The target is an HPt domain-containing protein from a Clostridiales bacterium.

Target sequence: MTIEQCYAQMGGSFAEVSARLPSTRLIEKFVRKFPEDPSYGQLKQALAENCLADAFRAAHTLKGVAANLSFASLRRSASDLTELLRHAEGIPAQAQALFAQVTRDYEATLAAISQLD

Starting antibody Fv, with heavy (HC) and light (LC) chains each numbered sequentially: VH: QVQLVQSGAEVKKPGSSVKVSCKASGGSIYYSLISWVRQAPGQGLEWMGWIFLYIDEENYAQKFQGRVIITADESSNTAYMELNSLKSEDTAVYYCAKHPFAEGGGFLVPPDDELDIWGQGTMVTVSS VL: DIVLTQTPLSLPVSLGDQASISCRSSQSLDPEILIETFHWYLQKPGQSPKLLIYKASNRASGVPDRFSGSGSGTDFTLKISRVEAEDLGVYFCSQPSKFLRYTFGAGTKLELK

Predicted structure:
Amino acid sequence: MTIEQCYAQMGGSFAEVSARLPSTRLIEKFVRKFPEDPSYGQLKQALAENCLADAFRAAHTLKGVAANLSFASLRRSASDLTELLRHAEGIPAQAQALFAQVTRDYEATLAAISQLD
Amino acid sequence: QVQLVQSGAEVKKPGSSVKVSCKASGGSIYYSLISWVRQAPGQGLEWMGWIFLYIDEENYAQKFQGRVIITADESSNTAYMELNSLKSEDTAVYYCAKHPFAEGGGFLVPPDDELDIWGQGTMVTVSS
Amino acid sequence: DIVLTQTPLSLPVSLGDQASISCRSSQSLDPEILIETFHWYLQKPGQSPKLLIYKASNRASGVPDRFSGSGSGTDFTLKISRVEAEDLGVYFCSQPSKFLRYTFGAGTKLELK
Repeated sequence: MTIEQCYAQMGGSFAEVSARLPSTRLIEKFVRKFPEDPSYGQLKQALAENCLADAFRAAHTLKGVAANLSFASLRRSASDLTELLRHAEGIPAQAQALFAQVTRDYEATLAAISQLD
Repeated sequence: QVQLVQSGAEVKKPGSSVKVSCKASGGSIYYSLISWVRQAPGQGLEWMGWIFLYIDEENYAQKFQGRVIITADESSNTAYMELNSLKSEDTAVYYCAKHPFAEGGGFLVPPDDELDIWGQGTMVTVSS
Repeated sequence: DIVLTQTPLSLPVSLGDQASISCRSSQSLDPEILIETFHWYLQKPGQSPKLLIYKASNRASGVPDRFSGSGSGTDFTLKISRVEAEDLGVYFCSQPSKFLRYTFGAGTKLELK
């Protein structure tokens, strides 16, 4: 699977990331490192432990990484969760549904990356 | 507020090495591109290289390739620049600078309100 | 690597003068990328460089509106409408190549006549 096909499968924009990172080698390095990014695991743990501040920080970091790599689907779901948590006084009940969408997009992103040549 | 604090001034003899530290506070260096830039007395800025822990990559200016080693330790949130085989022309102020990756801006351009952050500089004097 | 050519290298002024500093990039890239990666720094005596203008035309926080930047293609200009004493120092342009290899211009020293 090419890097372009990988982006298409995950719901990302290769055109956007290519405008920002004009080297395919550099794009592939970032993409291959993404599975090692700790922010999804930290988000999952913070939500399970009911730690709002840690959950917001992790969701915001995951959104930022997805935005910088142009993982459009994951960026949208992470952004929705980030905004839900931004000014909350406790983790809202809606966080579980939004986190479920983040998980689906994250897993689709990892699956696409695992098939990259 | 994010700050970069560098190690103190050093006096070195020709042929020796120097290792300058740059400790970040207020954010993790894992998501930041940390650059090293030097300035000889009365002269301009000279980019030496960077480290980016997120992708485990270093990049060095051609002039310094083979003499400079840039490293970082995520657990101490500290970056290091080591310059070997020092010469008198290496007398300069050495700066570290941080460019955030994960804070809503591209790593190629600073965010609107959170731009690059510079350390205070470290004077390294090489004299016989 | 790219070359950033600054002119002039020394700019003597009187307070209240208009000042203009130019920087030309040797980089052959999409014009949008050239603008997005082009920055100006001011280094006052005894201080670290500080970002003045980013993405060719945006003033950094706290920078007075007498500073303006512009760019077209590979040519970039910094203007000061009325020079004040606090504006004295050395101005550097900066731009990375497409592999994040940074370069600075040689600098323009803005100084009193």

All structures and binding effects described here were computed, not measured.

HC A102E: a worse binder, by prediction. In CDR-H3, HC Ala102 had lightly touched target Gly64, Val65 and Asn68. The glutamate grazed only Gly64, and the pose shifted. A longer, charged side chain probably fitted poorly against this stretch of helix.

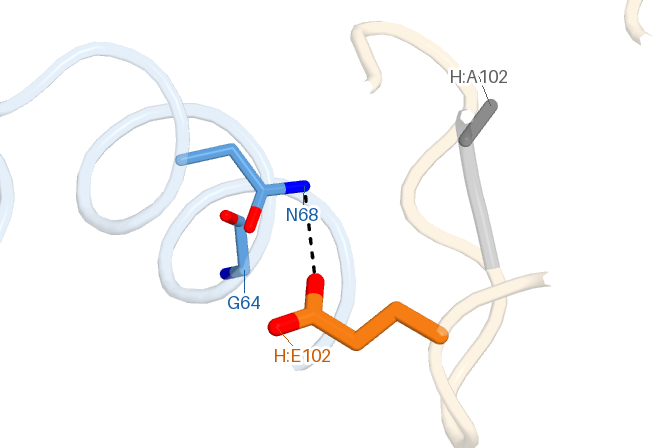
HC A102E near target Gly64 and Asn68, with the old side chain gray, the new one orange and target residues blue. Only one of the repeated predictions is pictured each time, with dashes for its possible hydrogen bonds; a bond that most other predictions lack is treated as absent in the text.

The binder with HC Y54E was predicted to underperform the template, the best design so far. HC Tyr54, in CDR-H2, had packed against target Phe30 and Asp37, and the variant had no reliable pose. Losing the ring while bringing a negative charge near Asp37 was a plausible cause.

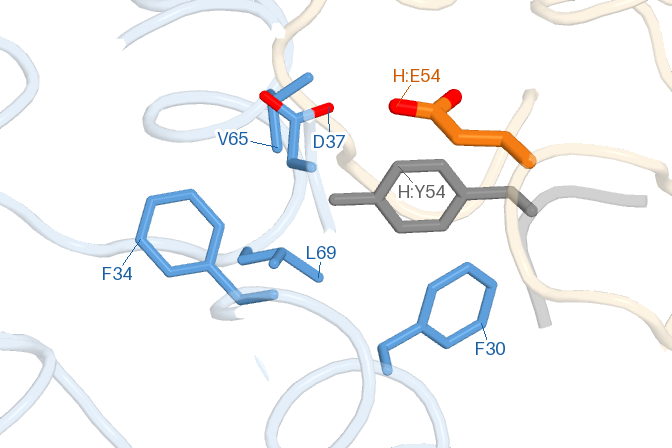
HC Y54E overlaid on the earlier pose, with target Phe30, Phe34 and Asp37.

The replacement HC F52Y was expected to match the template. Either ring at this CDR-H2 position lay against target Phe30, so the added hydroxyl seemed tolerable. The pose shifted and HC Val109 gained packing against target Val65 and Asn68, without a net benefit, so the phenylalanine stayed.

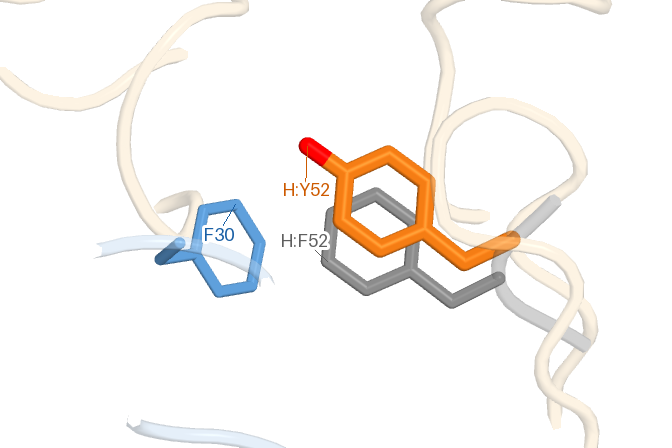
HC F52Y beside target Phe30, with the old binder overlaid on the new pose.

HC I55F gave weaker predicted binding. HC Ile55 had rested against target Lys29, Phe30 and Lys33, and with phenylalanine the binder could not be placed confidently. The site may have needed the shape of isoleucine as well as its nonpolar character.

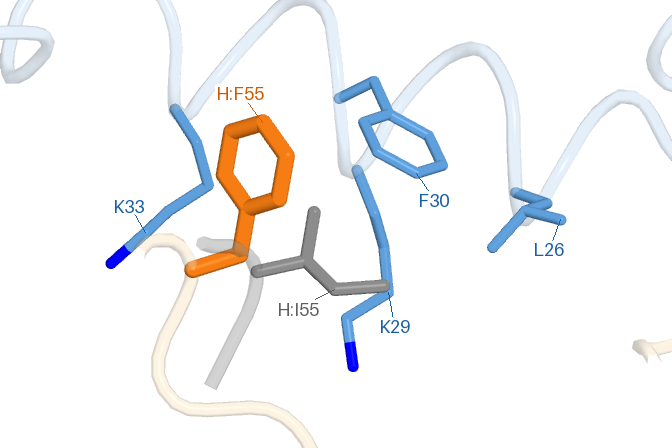
HC I55F overlaid on the earlier pose, with target Lys29, Phe30 and Lys33.

The binder with HC E57R/F101D fell short of the template in the predictions. HC Glu57 had formed salt bridges with target Arg25 and Lys29, while HC Phe101 had no steady target contact. No dependable pose emerged. Arginine would be expected to repel those basic residues, but its effect could not be separated from that of the new aspartate.

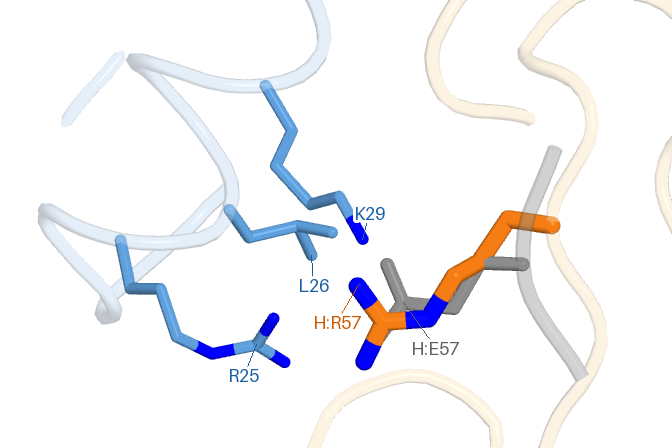
HC E57R overlaid on the earlier pose, with target Arg25, Leu26 and Lys29.

The replacement HC Y31L was predicted to bind less well than the template. In CDR-H1, HC Tyr31 had hydrogen-bonded to target Asp37 and packed against Thr61 and Val65. Leucine offered nonpolar bulk with neither a ring nor a hydroxyl, which may explain why the pose became uncertain.

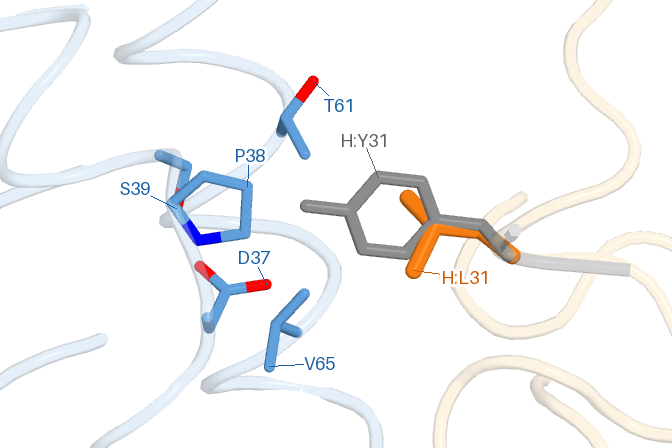
HC Y31L overlaid on the earlier pose, with target Asp37, Thr61 and Val65.

HC Y31I/I55T: a far worse binder, as modelled. Like leucine, isoleucine could not supply a side-chain hydrogen bond to target Asp37, and threonine put a smaller, polar group where HC Ile55 had met target Lys29, Phe30 and Lys33. No convincing pose was found, and either replacement or both could have been responsible.

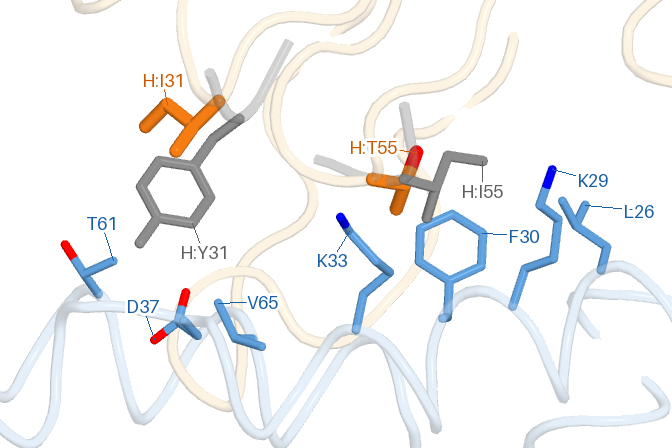
HC Y31I/I55T overlaid on the earlier pose, with target Lys29, Phe30, Lys33, Asp37, Thr61 and Val65.

The binder with HC Y31P was computed to underperform the template, and its pose was again unresolved. Proline removed the ring and hydroxyl and also constrained the backbone. Every replacement tried here lacked tyrosine's means of bonding to target Asp37 while reaching Thr61 and Val65, suggesting that this combination mattered.

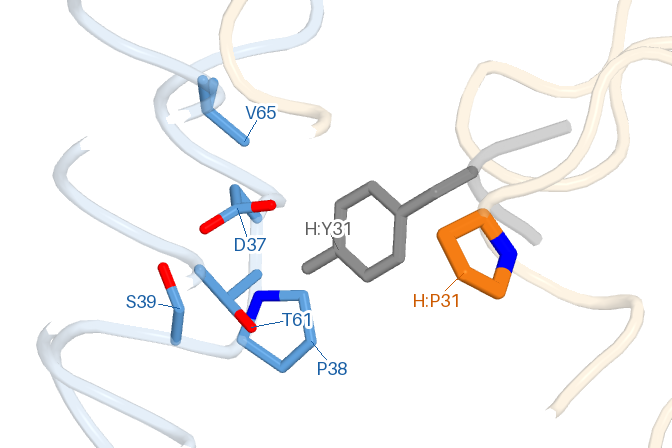
HC Y31P overlaid on the earlier pose, with target Asp37, Thr61 and Val65.

The replacement LC K98E outperformed the template in predicted binding and became the new template. LC Lys98, in CDR-L3, had packed against target Pro22. The glutamate only brushed it, while HC Tyr31 gained packing against target Asp37. A negative charge may have better suited a region containing target Arg20 and Arg25, but no new salt bridge appeared to confirm this.

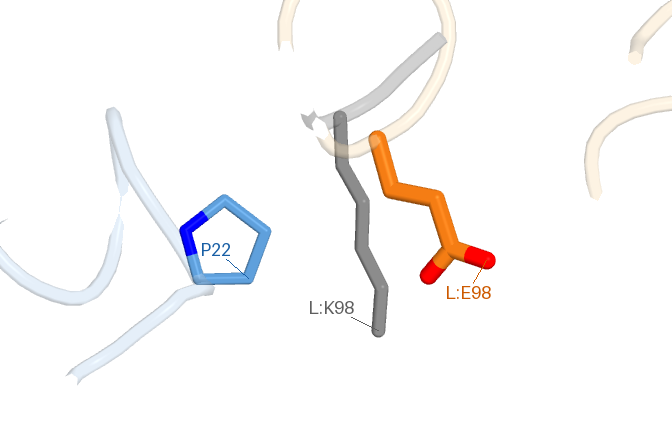
LC K98E beside target Pro22.

HC F101I lowered predicted binding. Neither side chain at this CDR-H3 position made steady contact with the target, yet HC Tyr54 lost a hydrogen bond to target Asp37 that was present in the current template. The phenylalanine may have supported the binding loops indirectly.

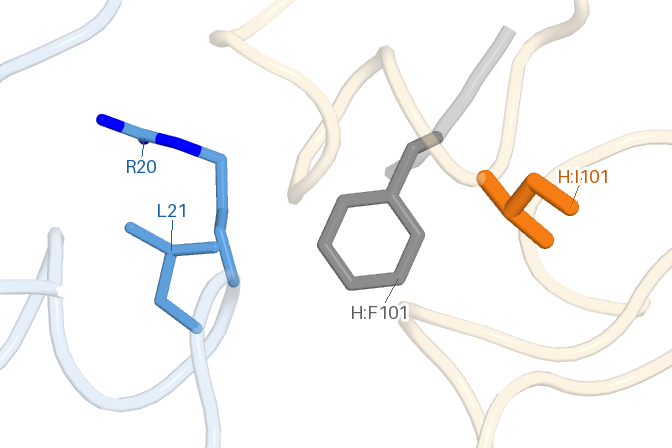
HC F101I with target Arg20 and Leu21.

The binder with HC L108Q/V109L was predicted to outbind the template and took its place. HC Leu108 had packed against target Asn68, whereas the glutamine hydrogen-bonded to it. HC Leu109 kept valine's packing and backbone hydrogen bond with Asn68 and also reached target Leu21 and Phe30, a nonpolar patch that plausibly suited the longer side chain.

The pose shifted too. HC Tyr30 now packed against target Pro38, the HC Gly104 backbone bonded to target Thr61, and HC Phe107 met target Val65, while LC Leu100 left target Leu26. Neither replacement was tested alone, so the gain belonged to the pair.

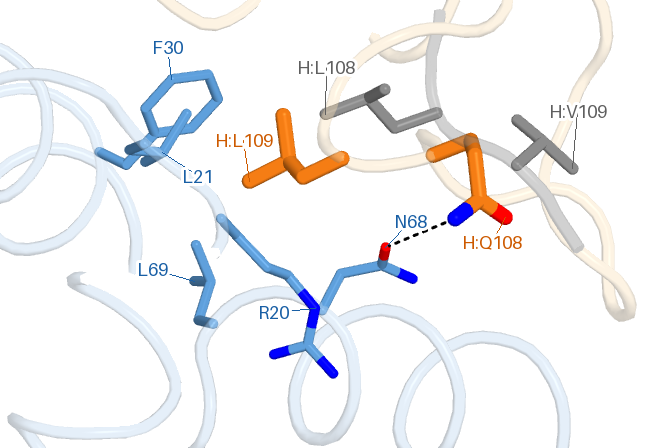
HC L108Q/V109L with target Leu21, Phe30 and Asn68, the old binder overlaid on the new pose.

The replacement HC P111L was expected to bind far less well than the template. Neither proline nor leucine touched the target steadily, and HC Leu109 even gained packing against target Arg20, so the contacts did not explain the drop. The rigid proline may have held CDR-H3 in shape.

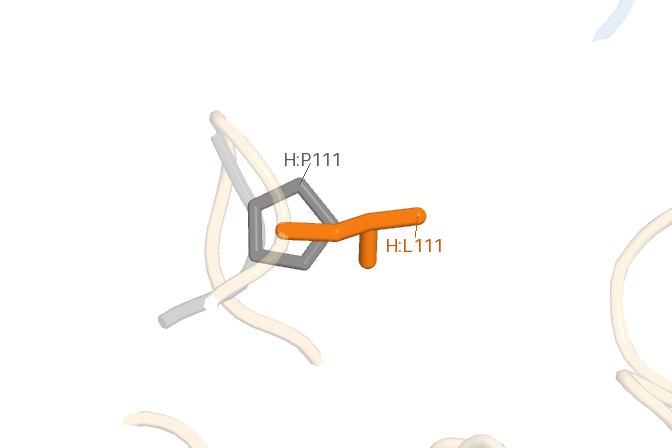
HC P111L, with no target residue close enough to be drawn.

HC L109G/P110T: weaker binding, by prediction. HC Leu109 had engaged target Leu21, Phe30 and Asn68, and HC Pro110 had lain against target Arg20. Neither new residue kept a steady contact. The pose moved, and although HC Phe101 reached target Phe30, the backbone hydrogen bonds from HC Gly104 to target Thr61 and from HC Phe107 to target Asn68 disappeared. The pair probably both removed packing surface and loosened the loop.

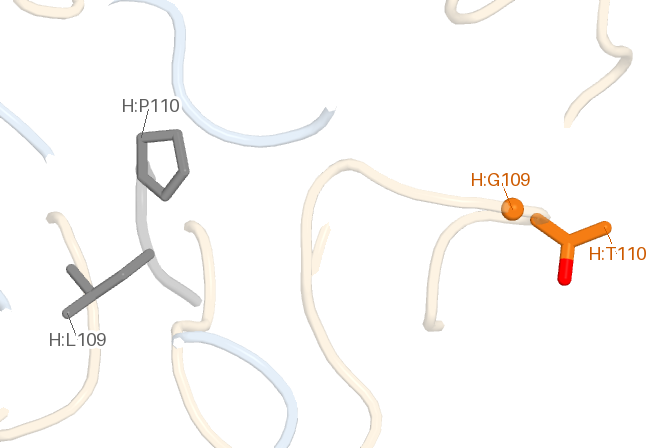
HC L109G/P110T, with the old binder overlaid on the new pose and no target residue close enough to be drawn.

The binder with HC E103F fell far below the template in predicted binding. HC Glu103 had packed against target His60, but the phenylalanine lay against target Leu26 and Phe30 instead. HC Gly104 lost its bond to target Thr61, and HC Leu109 lost target Leu21. The ring seemed to have drawn CDR-H3 toward a different nonpolar surface at the expense of existing contacts.

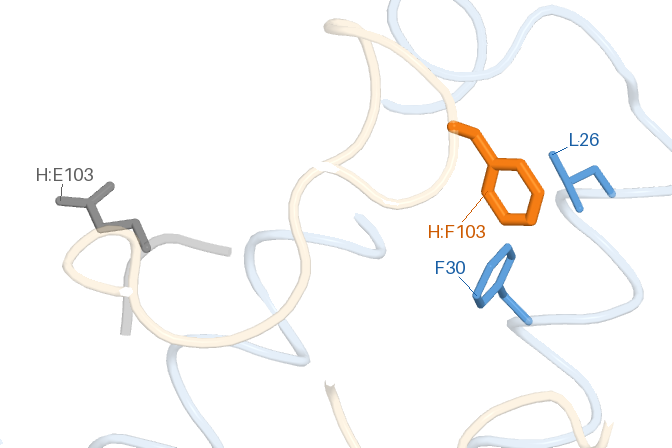
HC E103F with target Leu26 and Phe30, the old binder overlaid on the new pose.

The replacement set HC Y30F/A102G/Q108T was predicted to far outperform the template and was carried forward. HC Phe30 packed against target Pro38 as the tyrosine had. HC Gly102 gave up alanine's light touch on target Asn68, and HC Thr108 only grazed that residue, losing glutamine's hydrogen bond.

The new contacts came from the unchanged HC Glu103, which gained a hydrogen bond to target His60 as well as packing and a salt bridge with target Lys63. Smaller side chains in CDR-H3 may have let the glutamate settle there, consistent with the poor showing of the bulkier A102E. No single replacement could be credited.

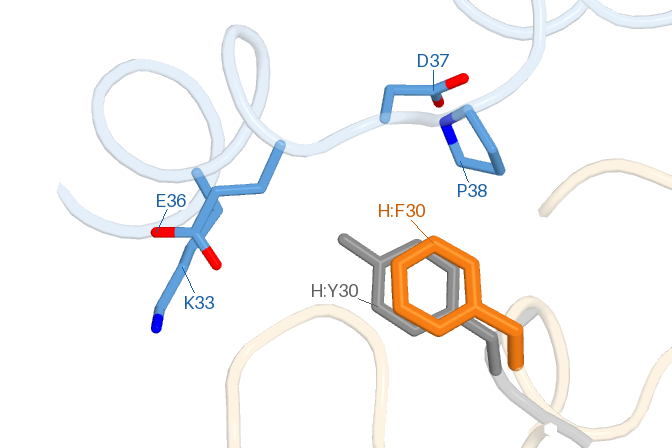
HC Y30F with target Glu36, Asp37 and Pro38.

This design was the best overall, with a confidently modelled interface and far better predicted binding than the start. It carried LC K98E and HC Y30F/A102G/Q108T/V109L.

Final sequence: VH: QVQLVQSGAEVKKPGSSVKVSCKASGGSIFYSLISWVRQAPGQGLEWMGWIFLYIDEENYAQKFQGRVIITADESSNTAYMELNSLKSEDTAVYYCAKHPFGEGGGFTLPPDDELDIWGQGTMVTVSS VL: DIVLTQTPLSLPVSLGDQASISCRSSQSLDPEILIETFHWYLQKPGQSPKLLIYKASNRASGVPDRFSGSGSGTDFTLKISRVEAEDLGVYFCSQPSEFLRYTFGAGTKLELK

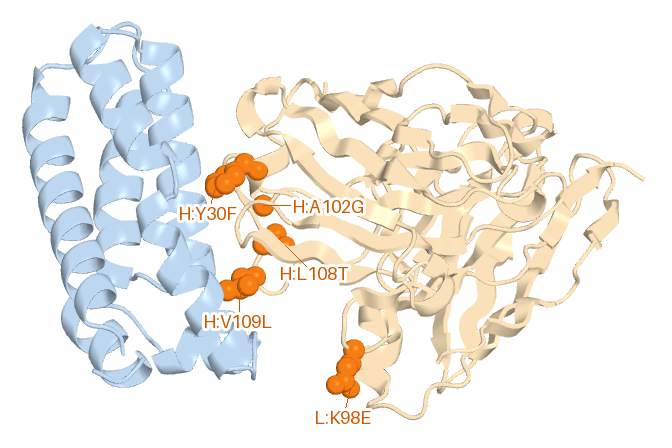
The final complex, with the target pale blue, the binder pale orange and side chains that differ from the start as orange spheres.

Against this target, the predictions favored nonpolar packing around target Phe30, supplied by HC Phe52, Tyr54, Ile55, Phe107 and Leu109, with the leucine also reaching target Leu21. They favored tyrosines at HC 31 and 54, able both to pack and to hydrogen-bond with target Asp37, and the best design kept a ring at HC 30 against target Pro38. Acidic side chains met the target's lysines: HC Glu57 paired with Lys29, HC Asp56 with Lys33, and HC Glu103 with Lys63 beside His60. Glutamate was also preferred to lysine at LC 98.

CDR-H3 did best with small residues at HC 102 and 108, prolines at HC 110 and 111, and backbone hydrogen bonds to target Arg20, Thr61 and Asn68. The predictions argued against replacing either tyrosine at HC 31 or 54 with a nonaromatic residue, against phenylalanine at HC 55 or 103, against glutamate at HC 102 and, less certainly, against positive charge at HC 57. They also favored keeping HC Phe101 and Pro111, whose replacement reduced modelled binding even though neither steadily touched the target.